Student: The target is a bacterial MIP18 family-like domain-containing protein: MAWTYCTINEMTTRERVYERLATVMDPELHVDIVSLGLIYRVVIKDGRIEVTMTLTTPGCPLAPVIERLITEALAPLEAKAVKLKLVWEPAWTKEMMSEEARLALGMV

The starting nanobody, numbered sequentially along its chain, is: QWQLVESGGGLVQAGGSLRLSCTASGRNANFHIRGWYRQTAGNEREWVAYITRGGSTNYADSVKGRFTISRDNAKNTVYLQMNSLKPEDTAVYYCAARLNPGPDPKDPDGYISWGQGTPVTVSS

Structure prediction before any mutation:
């Protein structure tokens, strides 16, 4: 059966992607990467998922660890491929965090 | 799981007014940006407006001065007050939410959750 993603299917899959990403904890801050505001966009096309994201520190040596954790978190979705695109523009700022995460980290 | 529920759509004569509502629930429902989009048959969704958690608003040129977006954080609800409606405003209106400001608040791919849509028809 040939599948064509429609807007409704993409939105449902997108919500599931964000739910899975919210289980991934930043190894240093111990706050999930969604609440930290690290996820800039999620694109789903032809069964493939592309996650565009940043890190709190450019050049972070933990990027490979975070990439592995994300791959593991998304595995249950059974996508044809998962691509992680790390970007540093715009730079992450603490204002991108959820209010709850800022309070938990004392970053007012 | 995040859920957005729209209401308030309907049939109205040109020059009339409608108020759309969008209530959010679920994990981390304190979304940083809430927005409205609209779609006519056979066309891509068109951005209409967004509001940030801090209350900053932005509008598409086609609705400036006629539409007002606002939010009630206690109810986890955003509103779109649509005045001076025109037949060209006829569309299905979708609300959307995103957790972070990100690089482009109008980018639909940055929005984590979308409502099912509420139809608005403006007759002459």
């Amino acid at each position: 059966m040939a599948w064509t993603y429609c807007t409704i299917n993409e939105m449902t899959t997108r919500e599931r992607v964000y739910e899975r990403l919210a289980t991934v904890m930043d190894p240093e801050l111990h706050v999930d990467i969604v609440s930290l505001g690290l996820i800039y966009r999620v694109v789903i096309k032809d069964g493939r998922i592309e996650v565009t994201m940043t890190l709190t520190t450019p050049g972070c040596p933990l990027a490979p660890v975070i990439e592995r954790l994300i791959t593991e978190a998304l595995a249950p979705l059974e996508a044809k491929a998962v691509k992680l695109k790390l970007v540093w523009e715009p730079a992450w700022t603490k204002e991108m965090m959820s209010e709850e995460a800022r309070l938990a980290l004392g970053m007012v | 799981q995040w859920q957005l529920v729209e209401s308030g759509g309907g049939l109205v004569q040109a020059g009339g007014s409608l108020r759309l509502s969008c209530t959010a629930s679920g994990r981390n429902a304190n979304f940083h940006i809430r927005g409205w989009y609209r779609q006519t048959a056979g066309n891509e969704r068109e951005w209409v407006a967004y509001i940030t958690r801090g209350g900053s608003t932005n509008y598409a040129d086609s609705v400036k001065g006629r539409f007002t977006i606002s939010r009630d954080n206690a109810k986890n609800t955003v509103y779109l007050q649509m005045n001076s409606l025109k037949p060209e405003d006829t569309a299905v209106y979708y609300c959307a939410a995103r957790l972070n400001p990100g690089p482009d608040p109008k980018d639909p791919d940055g929005y984590i959750s979308w409502g099912q849509g509420t139809p608005v028809t403006v007759s002459s």

All structures and changes in binding here are computed predictions, unconfirmed by measurement.

Hypothetically, would I112Y make this binder worse or better?

Tutor: Neither, by prediction, so the starting design stays. The binder's Ile112, in CDR3, rests against Tyr18 on a target helix. The pose shifts with tyrosine, but the larger ring meets the same partner and seems to add nothing useful.

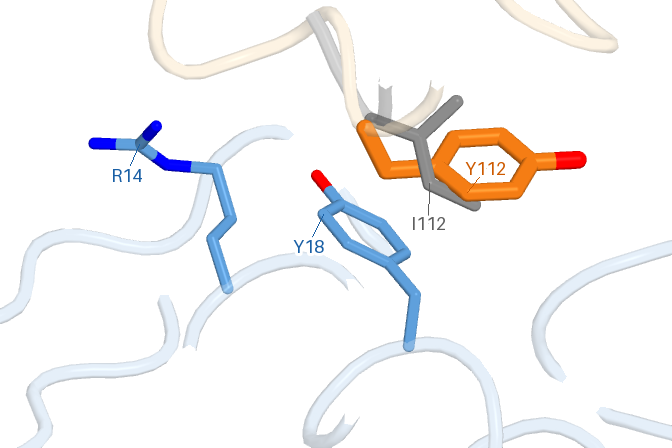
I112Y beside Arg14 and Tyr18, with the old side chain gray, the new one orange and target residues blue. Each close-up shows one of several predicted models, with close polar atoms joined by dashes; the text goes by what most predictions agree on, which may be fewer bonds.

Student: Is H32D, in CDR1, bad news for binding?

Tutor: No, it's predicted to be good news, and this becomes the best design so far. His32 only grazes the target's Glu95. In a shifted pose, Asp32 sits against target Ser98 and hydrogen bonds to the backbone of Glu99. A carboxylate suits the exposed backbone NH groups where a helix begins, which may outweigh the nearby negative charge of Glu99. The binder's Asn100 and Gly102 also gain hydrogen bonds to the target's Met96 backbone, although Asn100 gives up one to Ile39.

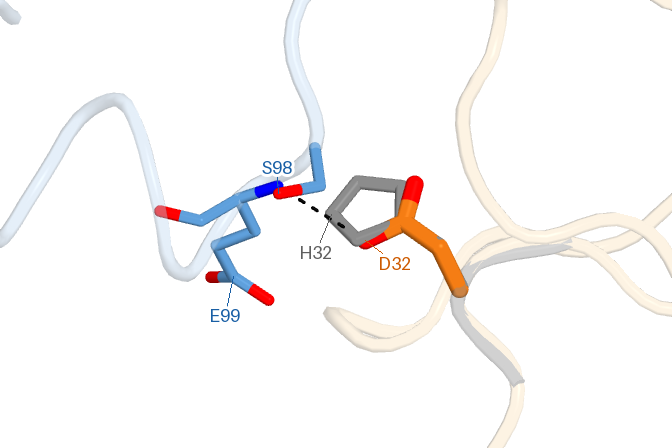
H32D near target Ser98 and Glu99, with the old binder laid onto the new pose.

Student: Would G102M with D107Y, both in CDR3, be considered affinity-maturing?

Tutor: No, the pair sharply erodes predicted affinity. Beforehand, Gly102 bonds backbone to backbone with target Met96, and Asp107 forms a salt bridge with target Arg41. The variant cannot be placed reliably on the target, so its contacts are unknown, and neither mutation can be blamed alone.

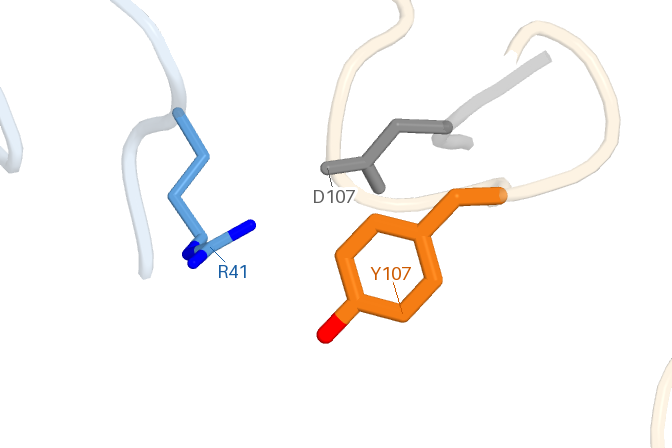
D107Y beside target Arg41.

Student: Evaluate D32L with G54R: better binder, worse binder, or equivalent?

Tutor: A worse binder, as modelled. In CDR2, Arg54 forms a salt bridge with target Glu99, where glycine has no lasting contact. But Leu32 loses the aspartate's hold on Ser98 and Glu99, and the CDR3 hydrogen bonds to target Met96 disappear. The new bridge apparently cannot make up for that.

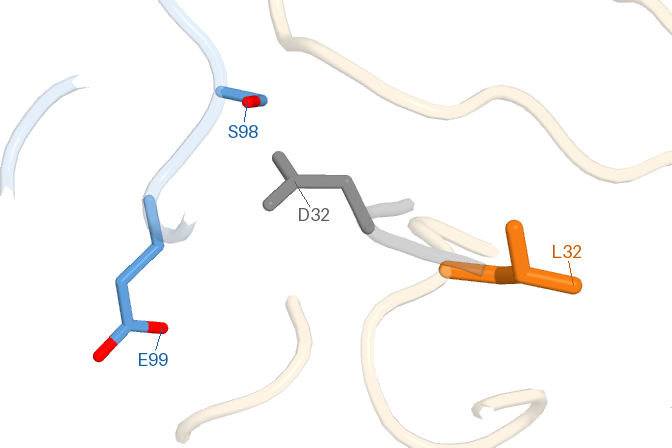
D32L beside target Ser98 and Glu99.

Student: Would G102F together with G110E make binding worse or better?

Tutor: Far worse, the prediction says. Gly102 bonds to the target's Met96 backbone, while Gly110, also in CDR3, brushes target Tyr18 and Tyr40. No dependable pose emerges after the change. Glycine fits tight spaces and unusual backbone angles, so either replacement might distort the loop.

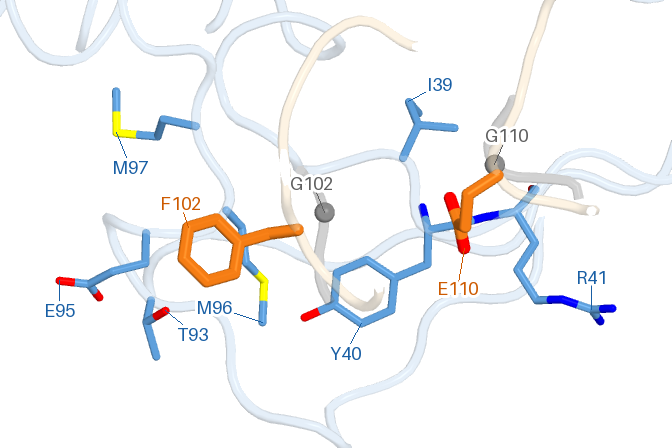
G102F and G110E laid onto the earlier design's pose, near target Tyr40, Arg41, Glu95 and Met96.

Student: Is N100F bad news for the binder?

Tutor: Yes, very bad news for predicted binding. Asn100, in CDR3, hydrogen bonds to the target's Met96 backbone and leans on Ser98. A phenyl ring is bulkier and cannot make that bond. This is a plausible cause, though there is no trustworthy pose to check it against.

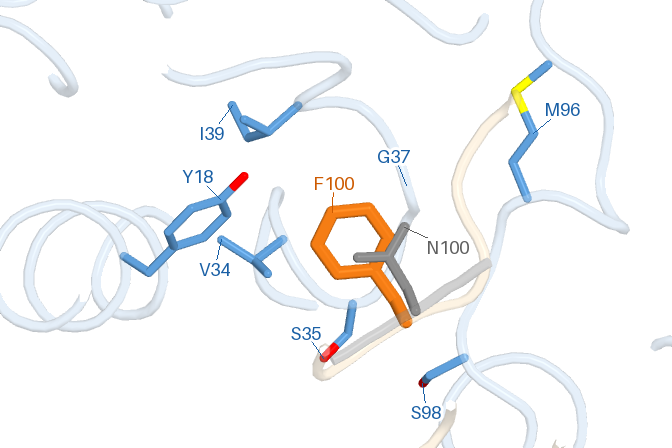
N100F laid onto the earlier design's pose, near target Val34, Gly37, Met96 and Ser98.

Student: Would P108E with D109Y, in CDR3, count as affinity-maturing?

Tutor: Yes, predicted affinity improves, and both mutations join Asp32 in the best design so far. Position 108 only skims target Arg14 either way. Tyr109 gives up the aspartate's salt bridge with target Arg41, but lies against Arg14, Arg41 and Val43, keeps the backbone pairing with Val42 and adds a hydrogen bond from its backbone to Tyr18. An aromatic ring may suit this surface of arginines and valine, although this design does not separate the two mutations.

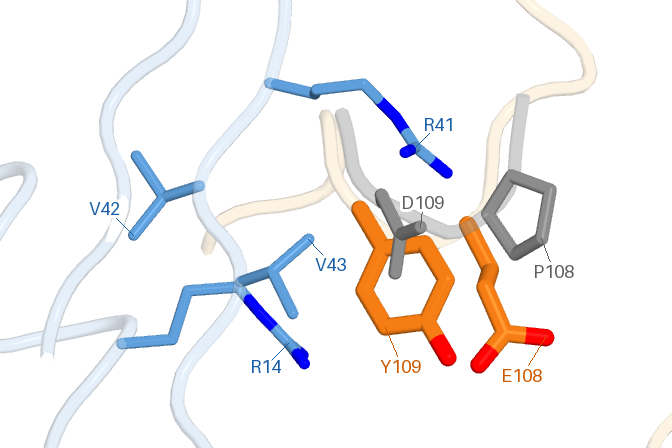
D109Y and P108E with target Arg14, Arg41, Val42 and Val43.

Student: Evaluate G110L: better, worse, or equivalent?

Tutor: A far worse binder, by computation. Leu110 presses on target Tyr40, which glycine hardly reaches, but the neighbouring Tyr109 loses its backbone bond to target Val42. A side chain here probably pushes the loop off the target's strand.

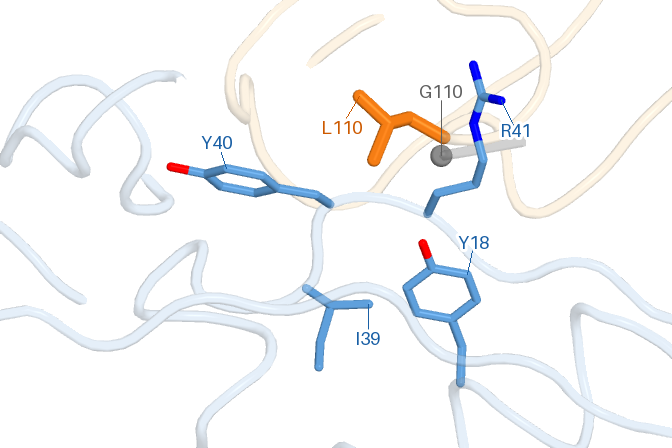
G110L among target Tyr18, Ile39, Tyr40 and Arg41.

Student: Hypothetically, would D32K with I112V weaken binding or strengthen it?

Tutor: Weaken it greatly, according to the prediction. Lys32 trades the contacts with target Ser98 and Glu99 for hydrogen bonds to the Glu95 and Met97 backbones, and brings its positive charge close to target Arg102. The binder's Asn100 also loses its bond to Met96. Val112 still meets target Tyr18, so lysine is the likelier culprit, though it is not isolated here.

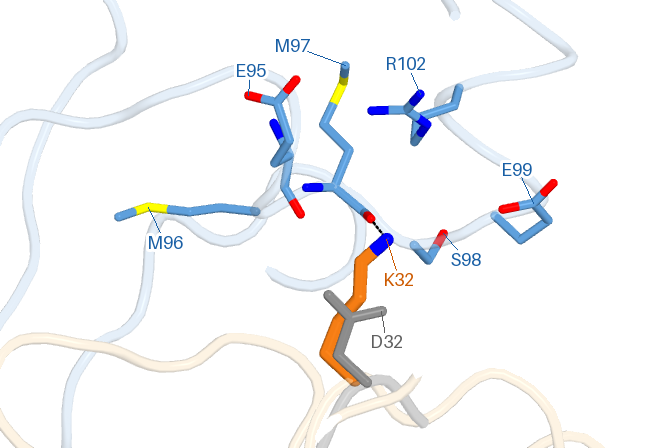
D32K near target Glu95, Met97, Ser98, Glu99 and Arg102, with the old binder laid onto the new pose.

Student: Is G102K with P103I bad news for binding?

Tutor: Yes, it's expected to be bad news. Lys102 touches target Met96 but lacks glycine's backbone bond to it. Ile103 keeps the proline's contacts with target Tyr40 and Pro90, yet loses Met96. The binder's Asp32 and Asn100 lose their hydrogen bonds too, and new contacts elsewhere do not seem to compensate.

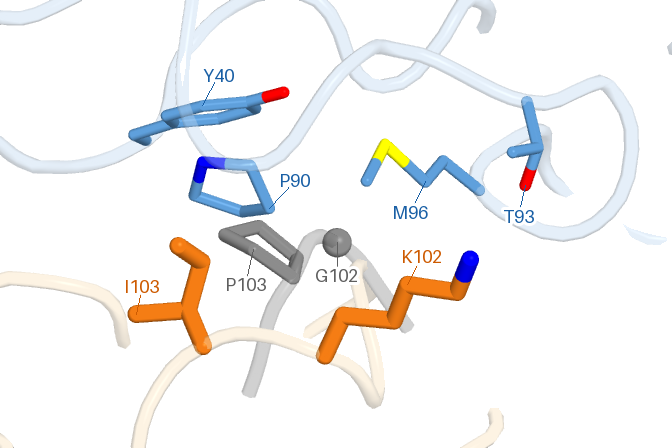
P103I and G102K with target Tyr40, Pro90, Thr93 and Met96.

Student: Would N100M with I112L mature affinity?

Tutor: No, it erodes computed affinity. Met100 stays against target Ser98, but its side chain cannot donate the hydrogen bond to the Met96 backbone. Leu112 meets target Tyr18 as isoleucine does. The missing bond is a reasonable explanation, but leucine may contribute.

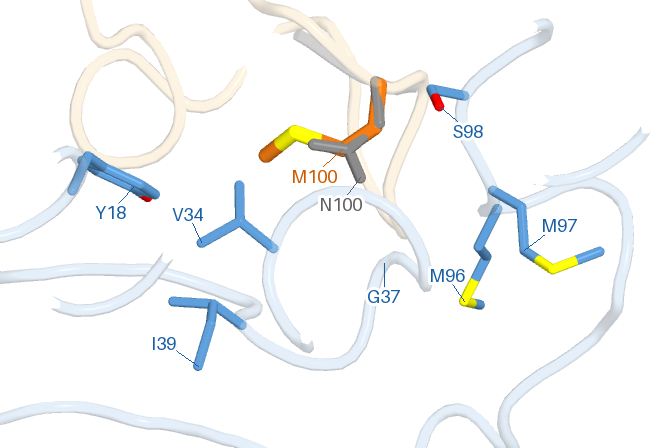
N100M near target Val34, Gly37, Met96 and Ser98.

Student: Evaluate Y109D: better binder, worse binder, or equivalent?

Tutor: A much worse binder in the prediction. Asp109 makes a salt bridge with target Arg14 and still touches Arg41, but loses the Val43 contact and the hydrogen bonds to Tyr18 and Val42. Because the binder keeps Glu108, this isolates the value of Tyr109. Covering these arginines appears to matter more than matching their charge.

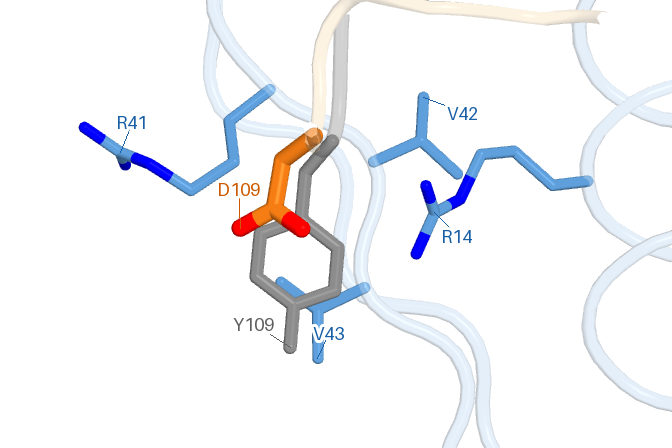
Y109D with target Arg14, Arg41, Val42 and Val43.

Student: Would G102L with Y109W leave the binder worse or better?

Tutor: Far worse, as modelled. Trp109 covers much the same target patch as tyrosine and keeps the Val42 backbone bond, though not the bond to Tyr18. Leu102 contacts target Glu95 and Met96 but loses the backbone bond to Met96. That echoes the other designs lacking Gly102, although each carries a second mutation.

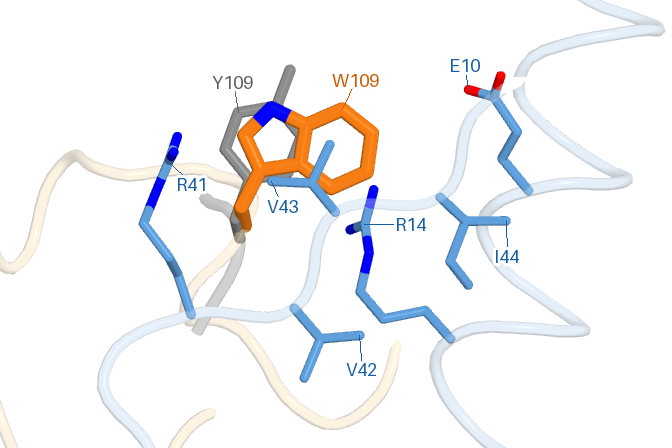
Y109W among target residues including Arg14, Arg41, Val42 and Val43.

Student: Does P103S spell bad news for binding?

Tutor: Yes, predicted binding is weaker. Pro103 nestles against the target's Tyr40, Pro90 and Met96, while serine reaches only Tyr40 and Pro90. Proline's nonpolar ring probably fits this patch better, and it may also stiffen CDR3.

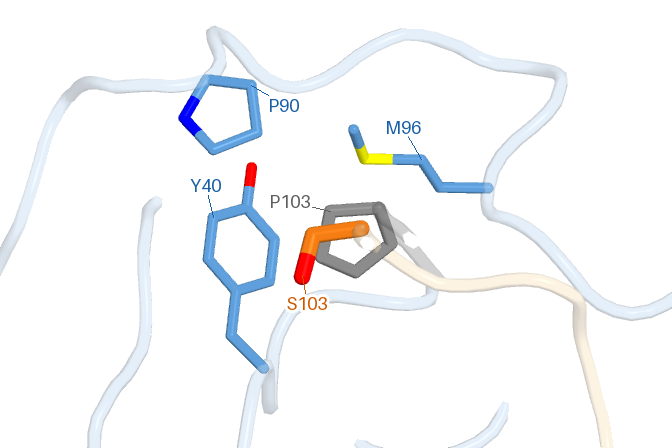
P103S with target Tyr40, Pro90 and Met96.

Student: Would D32N be considered an affinity-maturing change?

Tutor: No, it is expected to erode affinity. Asparagine has nearly the shape of aspartate, yet makes only glancing contact with target Met97, Ser98 and Glu99. The bond to the Glu99 backbone goes, as do those from the binder's Asn100 and Gly102 to Met96. This suggests that the negative charge itself helps seat this side of the interface.

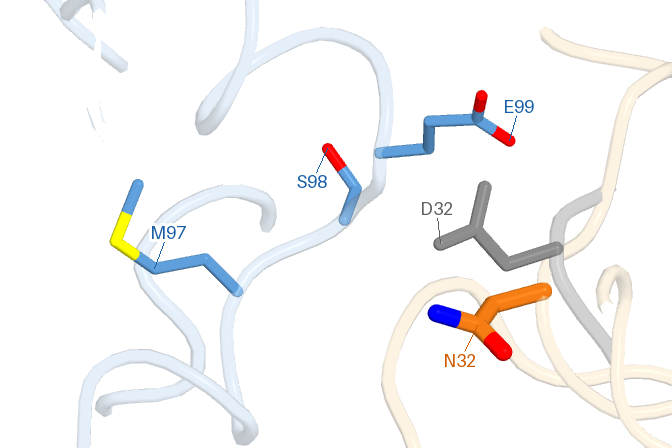
D32N beside target Met97, Ser98 and Glu99.

Student: Evaluate I112A: better, worse, or equivalent?

Tutor: A better binder, by prediction, so Ala112 enters the best design so far. It still touches target Tyr18. The binder's framework Trp2 now reaches Tyr18 too and hydrogen bonds through its backbone to target Glu19, while Asn100 gains contact with target Val34. The smaller side chain may let the binder settle closer to the helix.

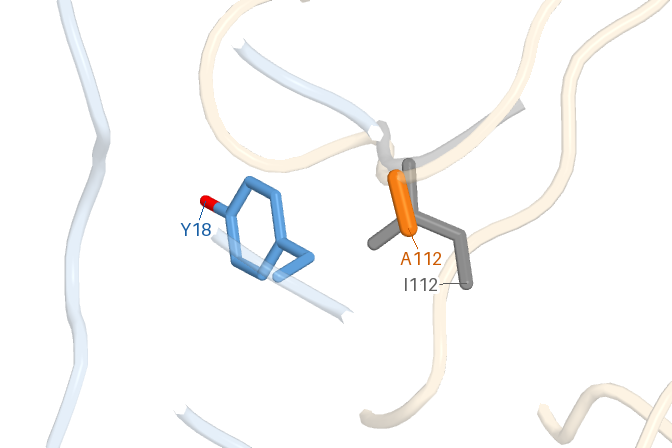
I112A beside target Tyr18.

Student: Hypothetically, would P103K make binding worse or better?

Tutor: Worse, the prediction says. Lys103 keeps contact with target Tyr40 and Pro90 but loses Met96, just as serine and isoleucine do. A long, flexible, charged side chain seems a poor substitute for the compact ring.

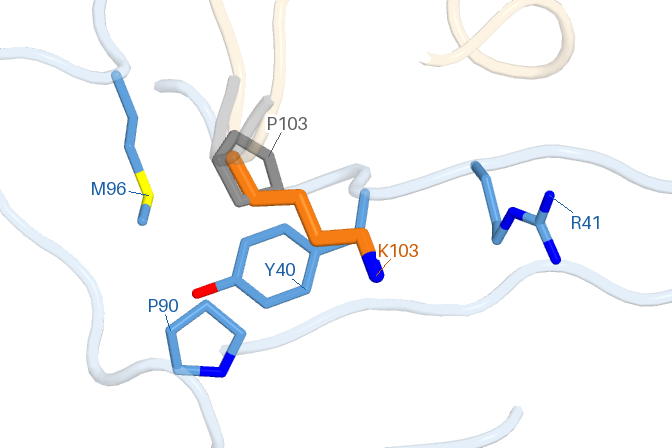
P103K with target Tyr40, Arg41, Pro90 and Met96.

Student: Which design is best overall?

Tutor: The one carrying H32D, P108E, D109Y and I112A, which is predicted to bind far better than the start and has a confidently modelled interface. Its sequence is: QWQLVESGGGLVQAGGSLRLSCTASGRNANFDIRGWYRQTAGNEREWVAYITRGGSTNYADSVKGRFTISRDNAKNTVYLQMNSLKPEDTAVYYCAARLNPGPDPKDEYGYASWGQGTPVTVSS

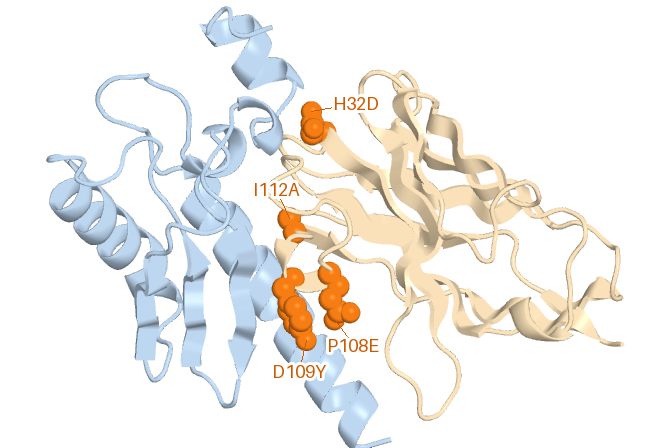
The final complex, with the target pale blue, the binder pale orange and side chains that differ from the start as orange spheres.

Student: What does this target want from a binder?

Tutor: The predictions favor hydrogen bonds to its backbone, supported by snug packing. Around target Met96 to Glu99, they favor the binder's negatively charged Asp32 and a small hydrogen bond donor, Asn100. They also point to keeping Gly102, though it is never changed alone. Pro103 is preferred against the target's Tyr40, Pro90 and Met96.

Along the target strand bearing Arg41 and Val42, they favor aromatic Tyr109 with Gly110 beside it. Asp107 supplies a salt bridge there, but its separate worth is unknown, as is that of Glu108. Facing target Tyr18, a small Ala112 does best, with the binder's Trp2 alongside.

They argue against removing the charge at 32, adding bulk at 100 or the two CDR3 glycines, and replacing Pro103. A new salt bridge or nonpolar contact tends not to pay when it costs the bonds to the backbone of target Val42, Met96 or Glu99.